Q: What surface of the target does this nanobody cover?

A: In the model, it covers a helical stretch and the neighboring strand of an acyl-CoA thioesterase from Sphingomonadales. All structures and outcomes here are computed predictions about the interface, not measurements.

Q: Here are the sequences, numbered sequentially rather than by an antibody scheme.

Target: MTPFERKITATQDDIDELGHVNNAVWVRWIQDMATAHWTAVADPDHVDAYVWVVTRHEIDYLRAVLPGETVTGHTWVGEAPKGARFDRHVEFVGEDGKPRVRAKTTWAIIDKASGRPIRVPPDVAAPFLK

Starting binder: EVKLVESGGGLVQPGGSLRLSCAASGFTFSSYFMGWYRQTPGKQRDLVADISTSGTPYYGDSVKGRFTISRDNTKNTVYLQMNSLKPEDTAVYYCAAHYNGYYLTSYWGQGTQVTVSS

This is the structural model for those sequences.
Amino acid sequence: MTPFERKITATQDDIDELGHVNNAVWVRWIQDMATAHWTAVADPDHVDAYVWVVTRHEIDYLRAVLPGETVTGHTWVGEAPKGARFDRHVEFVGEDGKPRVRAKTTWAIIDKASGRPIRVPPDVAAPFLK
Amino acid sequence: EVKLVESGGGLVQPGGSLRLSCAASGFTFSSYFMGWYRQTPGKQRDLVADISTSGTPYYGDSVKGRFTISRDNTKNTVYLQMNSLKPEDTAVYYCAAHYNGYYLTSYWGQGTQVTVSS
């Protein structure tokens, strides 16, 4: 399985008064990784048909990131979905290869037409489980 | 209501350039991933380029080095500069917006035709 990766460089707008990337910015970057992976890999008909809603973030803030520093985000789905829920892992590593932030996010799938949660269809999950 | 309107498509010779624009309304533009996709008849839409909420671009391998995606959050507009166009770039080009928050949902424009031929 080839990991999905995107690089992000911290700018001054991402920095809090302590001189490091703000922890709310990390939530945005975690969601950016999910968005990038879903929209790049999923069938466009599934992208159009479904909404994903976050029900839980679990985030470990391991090392600070400074303005101008570039991190590589990695994301994967490690386990099959459970009902409407699908867990995603995201890890950001610095240029030194050391982890900065790890996250697990639980997403629930909503059928856009009905507005209701459904079981994750096997064909929706399949590209992310290979 | 969310609305995405593509413009800038047309007929161009190989080696030429076009600039696509997508004007967005009905949502907070800065909270959305914006992307360009293309589709030829009988095939699925393919990602051409996207640009994150923070302005970080990504390009598909077939267009890397030739195409540039950018966004202007003050004008609620995303652009695709297409240089060194090839006949293989002929497609309908679609603008997409992907909400990037506690939920993930997507919207699509109606598409603009790009034709690269002699």
């Amino acid at each position: 399985m080839t990991p999905f990766e995107r690089k992000i460089t911290a700018t001054q707008d991402d920095i809090d008064e302590l001189g490091h990337v703000n922890n709310a910015v990390w939530v945005r970057w975690i969601q950016d990784m999910a968005t990038a992976h879903w929209t790049a890999v999923a069938d466009p008909d599934h992208v159009d048909a479904y909404v994903w809603v976050v029900t839980r973030h679990e985030i470990d803030y391991l090392r600070a990131v400074l303005p101008g520093e570039t991190v590589t985000g990695h994301t994967w789905v490690g386990e099959a979905p459970k009902g409407a829920r699908f867990d995603r892992h995201v890890e950001f590593v610095g240029e030194d290869g050391k982890p900065r932030v790890r996250a697990k996010t639980t997403w629930a799938i909503i059928d856009k037409a009905s507005g209701r949660p459904i079981r994750v269809p096997p064909d929706v999950a399949a590209p992310f489980l290979k | 209501e969310v609305k995405l309107v593509e413009s800038g498509g047309g007929l161009v010779q190989p080696g030429g350039s076009l600039r696509l624009s997508c004007a967005a309304s009905g949502f907070t533009f800065s909270s959305y991933f914006m992307g360009w996709y293309r589709q030829t008849p009988g095939k699925q839409r393919d990602l051409v380029a996207d640009i994150s909420t923070s302005g970080t671009p990504y390009y598909g391998d077939s267009v890397k080095g030739r195409f540039t995606i950018s966004r202007d959050n003050t004008k609620n507009t995303v652009y695709l500069q297409m240089n060194s166009l090839k006949p293989e770039d002929t497609a309908v080009y679609y603008c997409a917006a992907h909400y990037n928050g506690y939920y993930l949902t997507s919207y699509w424009g109606q598409g603009t035709q790009v034709t690269v031929s002699s």

How do they meet?

A: The binder's CDR3 loop pairs its backbone with target strand residues W52 and V54. CDR1 rests against the target helix around T35, CDR2 reaches target R6, and the framework covers the target around P44.

Q: What do H98D, N100T and G101D in CDR3 do?

A: The design ranks far worse than the start. Originally, binder H98 touches target T39, N100 hydrogen-bonds to target D32 and T35, and G101 grazes the surface. No reliable pose emerges, though added acids may be unwelcome near target D32.

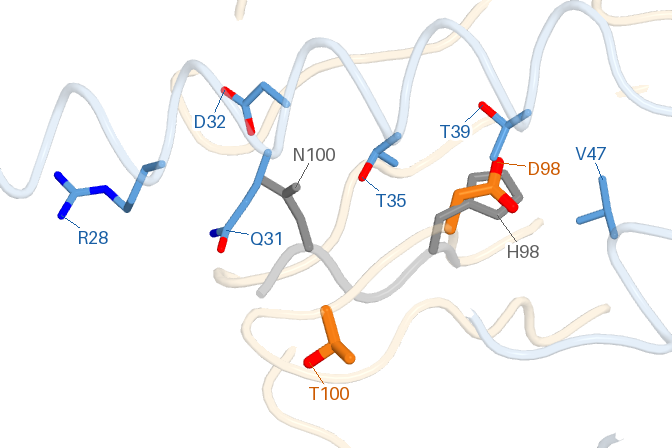
N100T and H98D overlaid on the earlier pose near target D32, T35 and T39, with old side chains gray, new ones orange and target residues blue. Throughout, dashed lines are the polar contacts of just the one model drawn; the text follows the consensus of the predictions, so the two can differ.

Q: And H98Y, Y102L and S106L, also in CDR3?

A: Predicted binding is far weaker. The original residues meet target T39, V53 and K112, respectively. The variant cannot be placed with confidence, so the cause stays open.

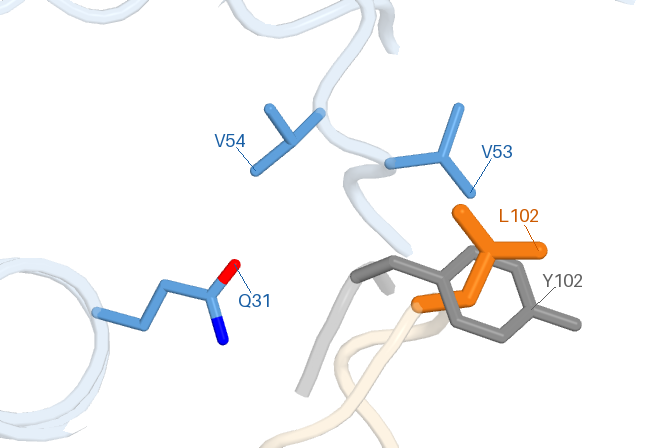
Y102L beside target Q31, V53 and V54.

Q: What about G101E with L104Y?

A: It ranks lower. Tyrosine keeps leucine's packing against target T35 and W38 and adds T39 and W52, while glutamate only brushes target Q31. However, binder Y102 loses its backbone bond to target V54, suggesting that the added bulk disturbs strand pairing.

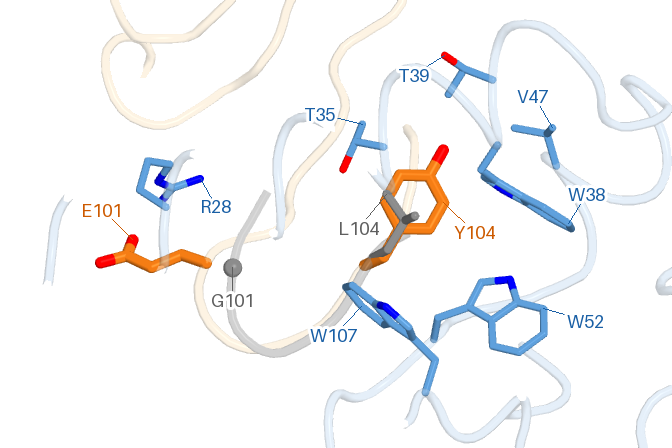
L104Y and G101E with target T35, W38, T39 and W52.

Q: How do T105V and S106E fare?

A: Predicted affinity decreases sharply. Both original CDR3 residues hydrogen-bond to target K112, S106 through its backbone. Valine lacks threonine's hydroxyl and glutamate adds charge, but without a dependable pose neither can be blamed.

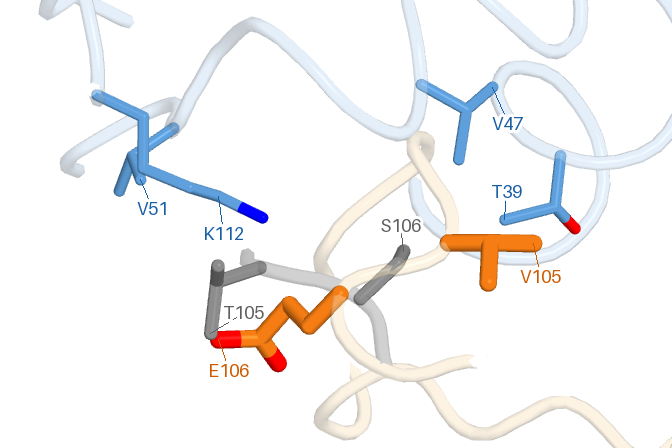
T105V and S106E overlaid on the earlier pose near target V47, V51 and K112.

Q: And D50E alone, in CDR2?

A: It ranks better and becomes the running best. Aspartate's salt bridge to target R6 gives way to packing and a hydrogen bond with target T39, which binder Y37 stops bonding to. Binder R45 gains salt bridges to target D45 and D48, so the longer side chain may let the framework settle more favorably.

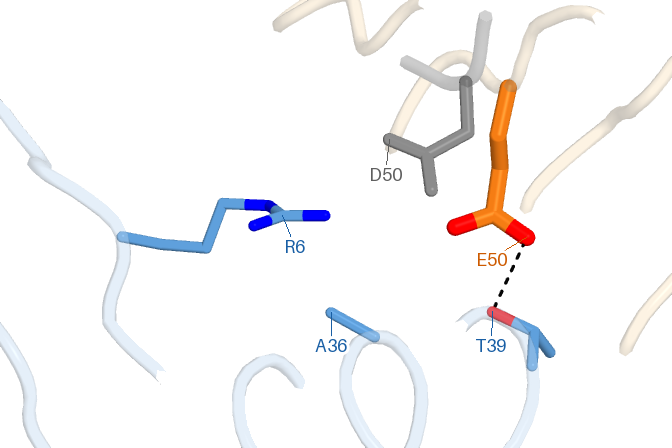
D50E among target R6, A36 and T39.

Q: What comes of N100S, L104V and T105Y in CDR3?

A: Predicted affinity increases, and all three carry forward. Serine keeps the hydrogen bonds to target D32 and T35, valine trades target W38 for W107, and tyrosine lies against target V51 and K112. Their contributions cannot be separated.

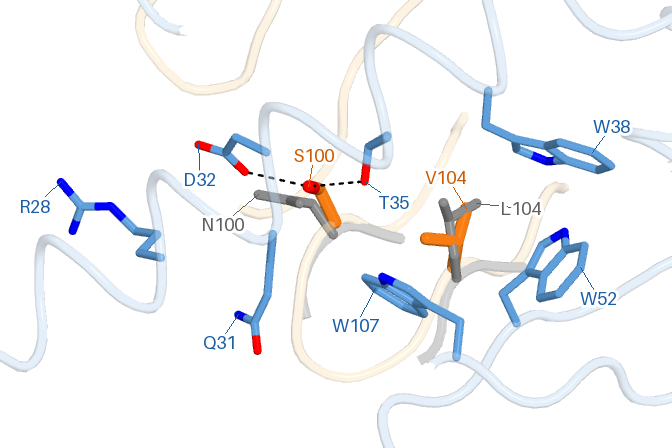
L104V and N100S with target D32, T35, W38 and W107.

Q: What about Y58S with V104I?

A: This is expected to be a stronger binder, and it becomes the running best. In CDR2, serine largely gives up tyrosine's contact with target R6. Isoleucine keeps target T35 and W107 and adds packing against A34 and W52. Fuller coverage of that mostly nonpolar patch plausibly helps, though Y58S may contribute.

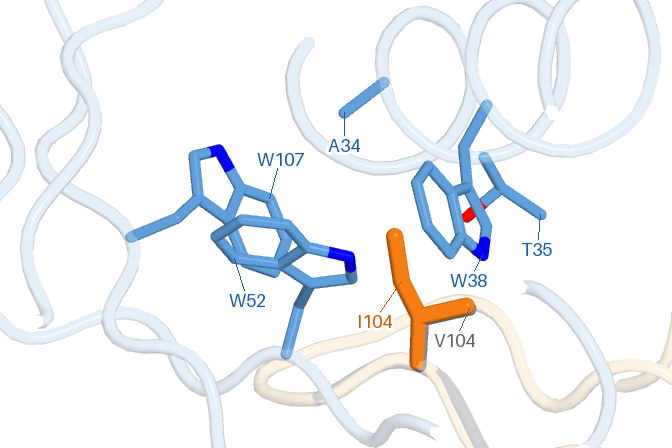
V104I among target A34, T35, W52 and W107.

Q: And T53K, S100N and Y105L?

A: The design ranks far lower. In CDR2, lysine replaces a hydrogen bond to target D32 with a salt bridge. Asparagine lacks serine's bond to target T35, and leucine still touches target V51 and K112. These modest differences do not explain so large a drop.

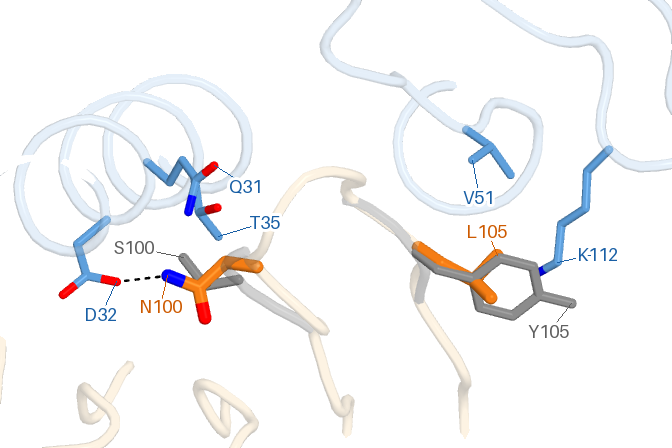
S100N and Y105L with target D32, T35, V51 and K112.

Q: How about F33L, E50D and S106D?

A: Predicted binding is much weaker. Leucine in CDR1 loses contact with target D32, and the shorter D50 loses the bond to target T39. Binder D106 forms a salt bridge with target K112 but sits near target D48, where repulsion may offset it.

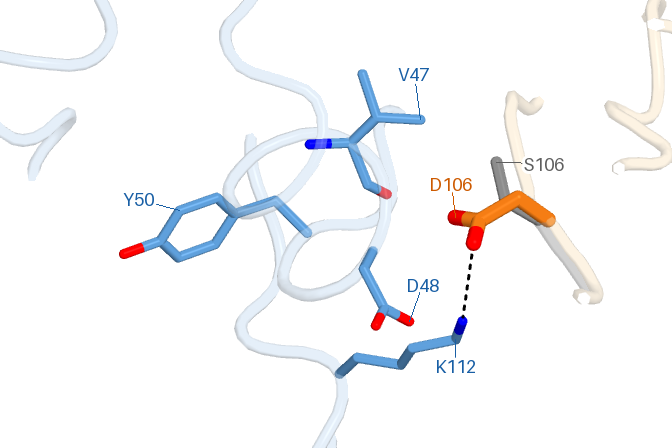
S106D near target V47, D48 and K112.

Q: What does I104N do alone?

A: It ranks worse. Asparagine keeps the backbone pairing with target W52 and adds a hydrogen bond there, but loses packing against target A34, T35 and W107. Nonpolar contact appears more valuable here than the extra bond.

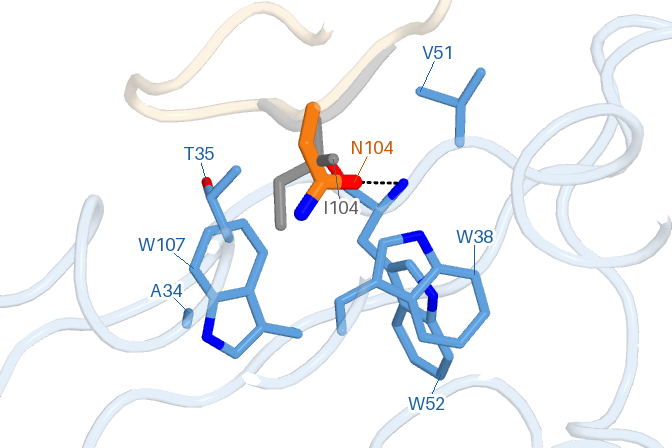
I104N among target A34, T35, W52 and W107.

Q: And E50D, S100N and Y105L together?

A: Predicted affinity decreases greatly. Aspartate returns to target R6 in place of T39, and binder R45 loses its salt bridge to target D48, partly reversing what accompanies D50E. Asparagine keeps serine's hydrogen-bond partners, while leucine loses target V51. Several losses may add up.

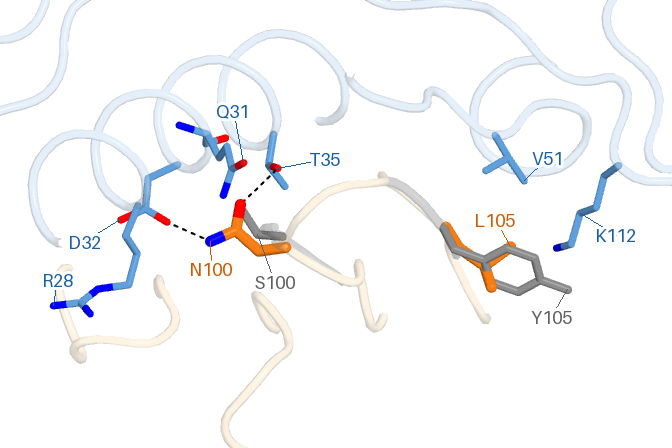
S100N and Y105L near target D32, T35, V51 and K112.

Q: What about H98G with G101E?

A: This is expected to be a far weaker binder. Glycine removes the ring resting on target T39, and glutamate adds bulk and charge where the loop skims target Q31, V54 and W107. Either could hurt, but the new pose is uncertain.

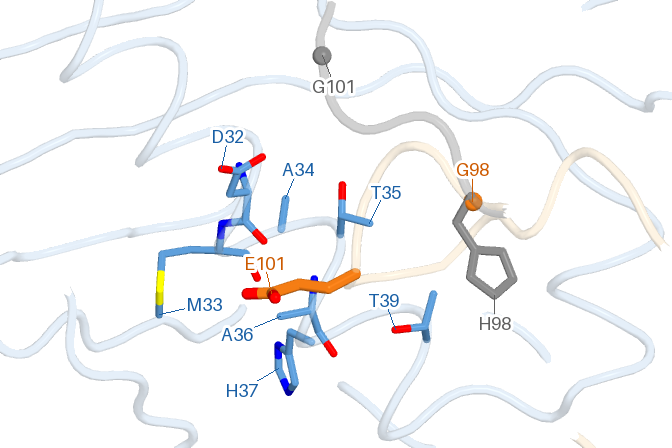
H98G and G101E overlaid on the earlier pose near target D32, T35 and T39.

Q: How do F33M, G101D and I104N fare?

A: They rank far worse. Methionine only grazes the helix that phenylalanine covers. Aspartate hydrogen-bonds to target Q31 and asparagine to target T35, but packing against target A34 and W107 disappears. Again, polar bonds seem a poor substitute for nonpolar contact.

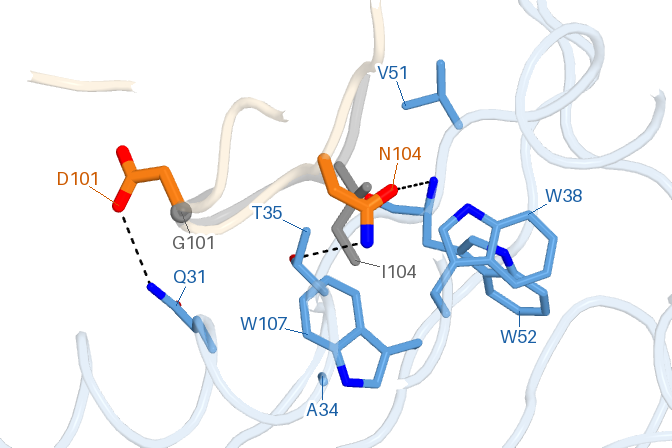
I104N and G101D with target Q31, A34, T35 and W107.

Q: And S106R by itself?

A: Predicted binding is far weaker. Arginine reaches target P44 and V47 and forms a salt bridge with target D48, but the backbone bond to target K112 goes. Binder R45 also loses target P44 and D45, suggesting that the long side chain intrudes on the framework's site.

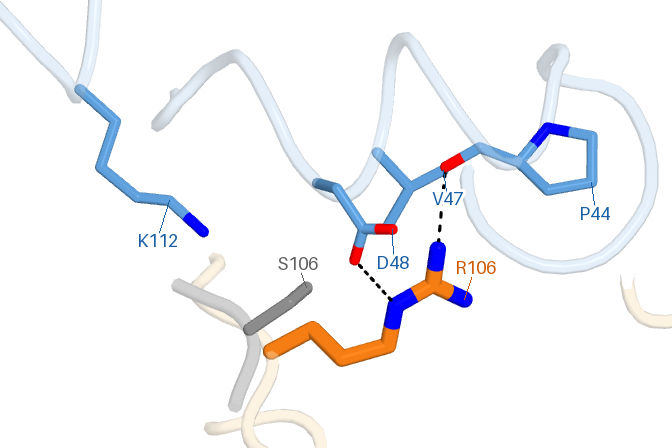
S106R among target P44, V47, D48 and K112.

Q: What happens with Y99N and S106G in CDR3?

A: The design ranks much lower and has no trustworthy pose. Binder Y99 hardly meets target T35, and S106 bonds to target K112 through its backbone, so direct contacts explain little. The side chains may support the loop's shape.

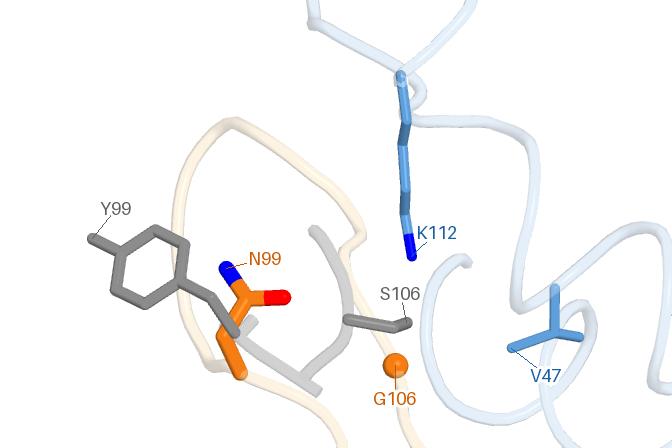
S106G and Y99N with target V47 and K112.

Q: What about T53K, H98Y and G101T?

A: Predicted affinity decreases steeply. In the running best, T53 bonds to target D32, H98 rests on target T39, and G101 skims target Q31. Each replacement is larger, so crowding is possible, but the placement is too uncertain to tell.

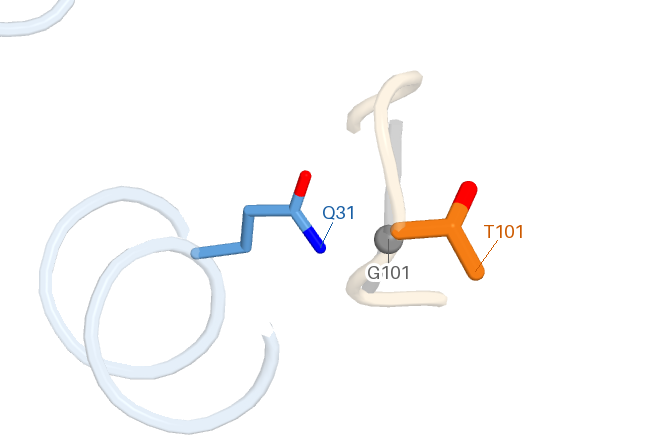
G101T beside target Q31.

Q: And S100N with S106F?

A: It ranks far worse. Binder S100 bonds to target D32 and T35, and S106 to target K112, but the variant's contacts cannot be reliably modelled. Other designs dock with asparagine at 100, making phenylalanine the likelier, though unproven, cause.

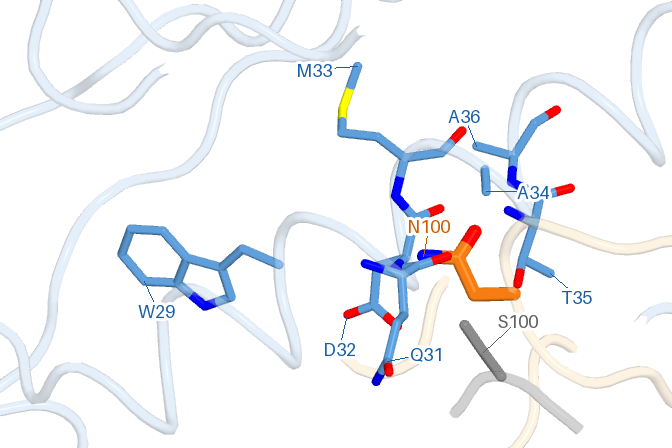
S100N overlaid on the earlier pose near target Q31, D32 and T35.

Q: Which design is best overall?

A: The one carrying D50E, Y58S, N100S, L104I and T105Y. It ranks far higher than the start, with a confidently predicted interface.

Its sequence: EVKLVESGGGLVQPGGSLRLSCAASGFTFSSYFMGWYRQTPGKQRDLVAEISTSGTPSYGDSVKGRFTISRDNTKNTVYLQMNSLKPEDTAVYYCAAHYSGYYIYSYWGQGTQVTVSS

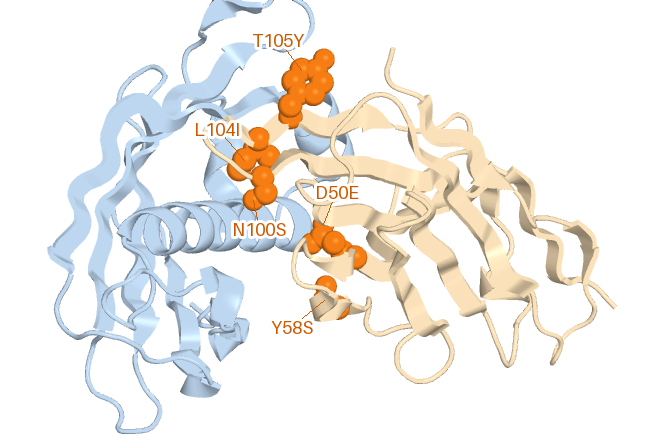
The whole complex, with the target pale blue, the binder pale orange and side chains that differ from the start as orange spheres.

Q: What does this target want from a binder?

A: The predictions favor a CDR3 backbone paired with target W52 and V54, with a branched nonpolar residue, preferably isoleucine, at binder position 104. They favor glutamate at binder 50 to reach target T39, and framework R45 facing target D45 and D48.

With support only from combined changes, they also favor a small hydrogen-bonding residue at binder 100, rings at binder 33 and 98 against the helix, tyrosine at binder 105 over target V51 and K112, and glycine at binder 101.

They argue against asparagine at binder 104 and arginine at 106, where every design replacing serine ranks far lower. An added salt bridge or hydrogen bond is not expected to help when it costs nonpolar packing or a backbone bond.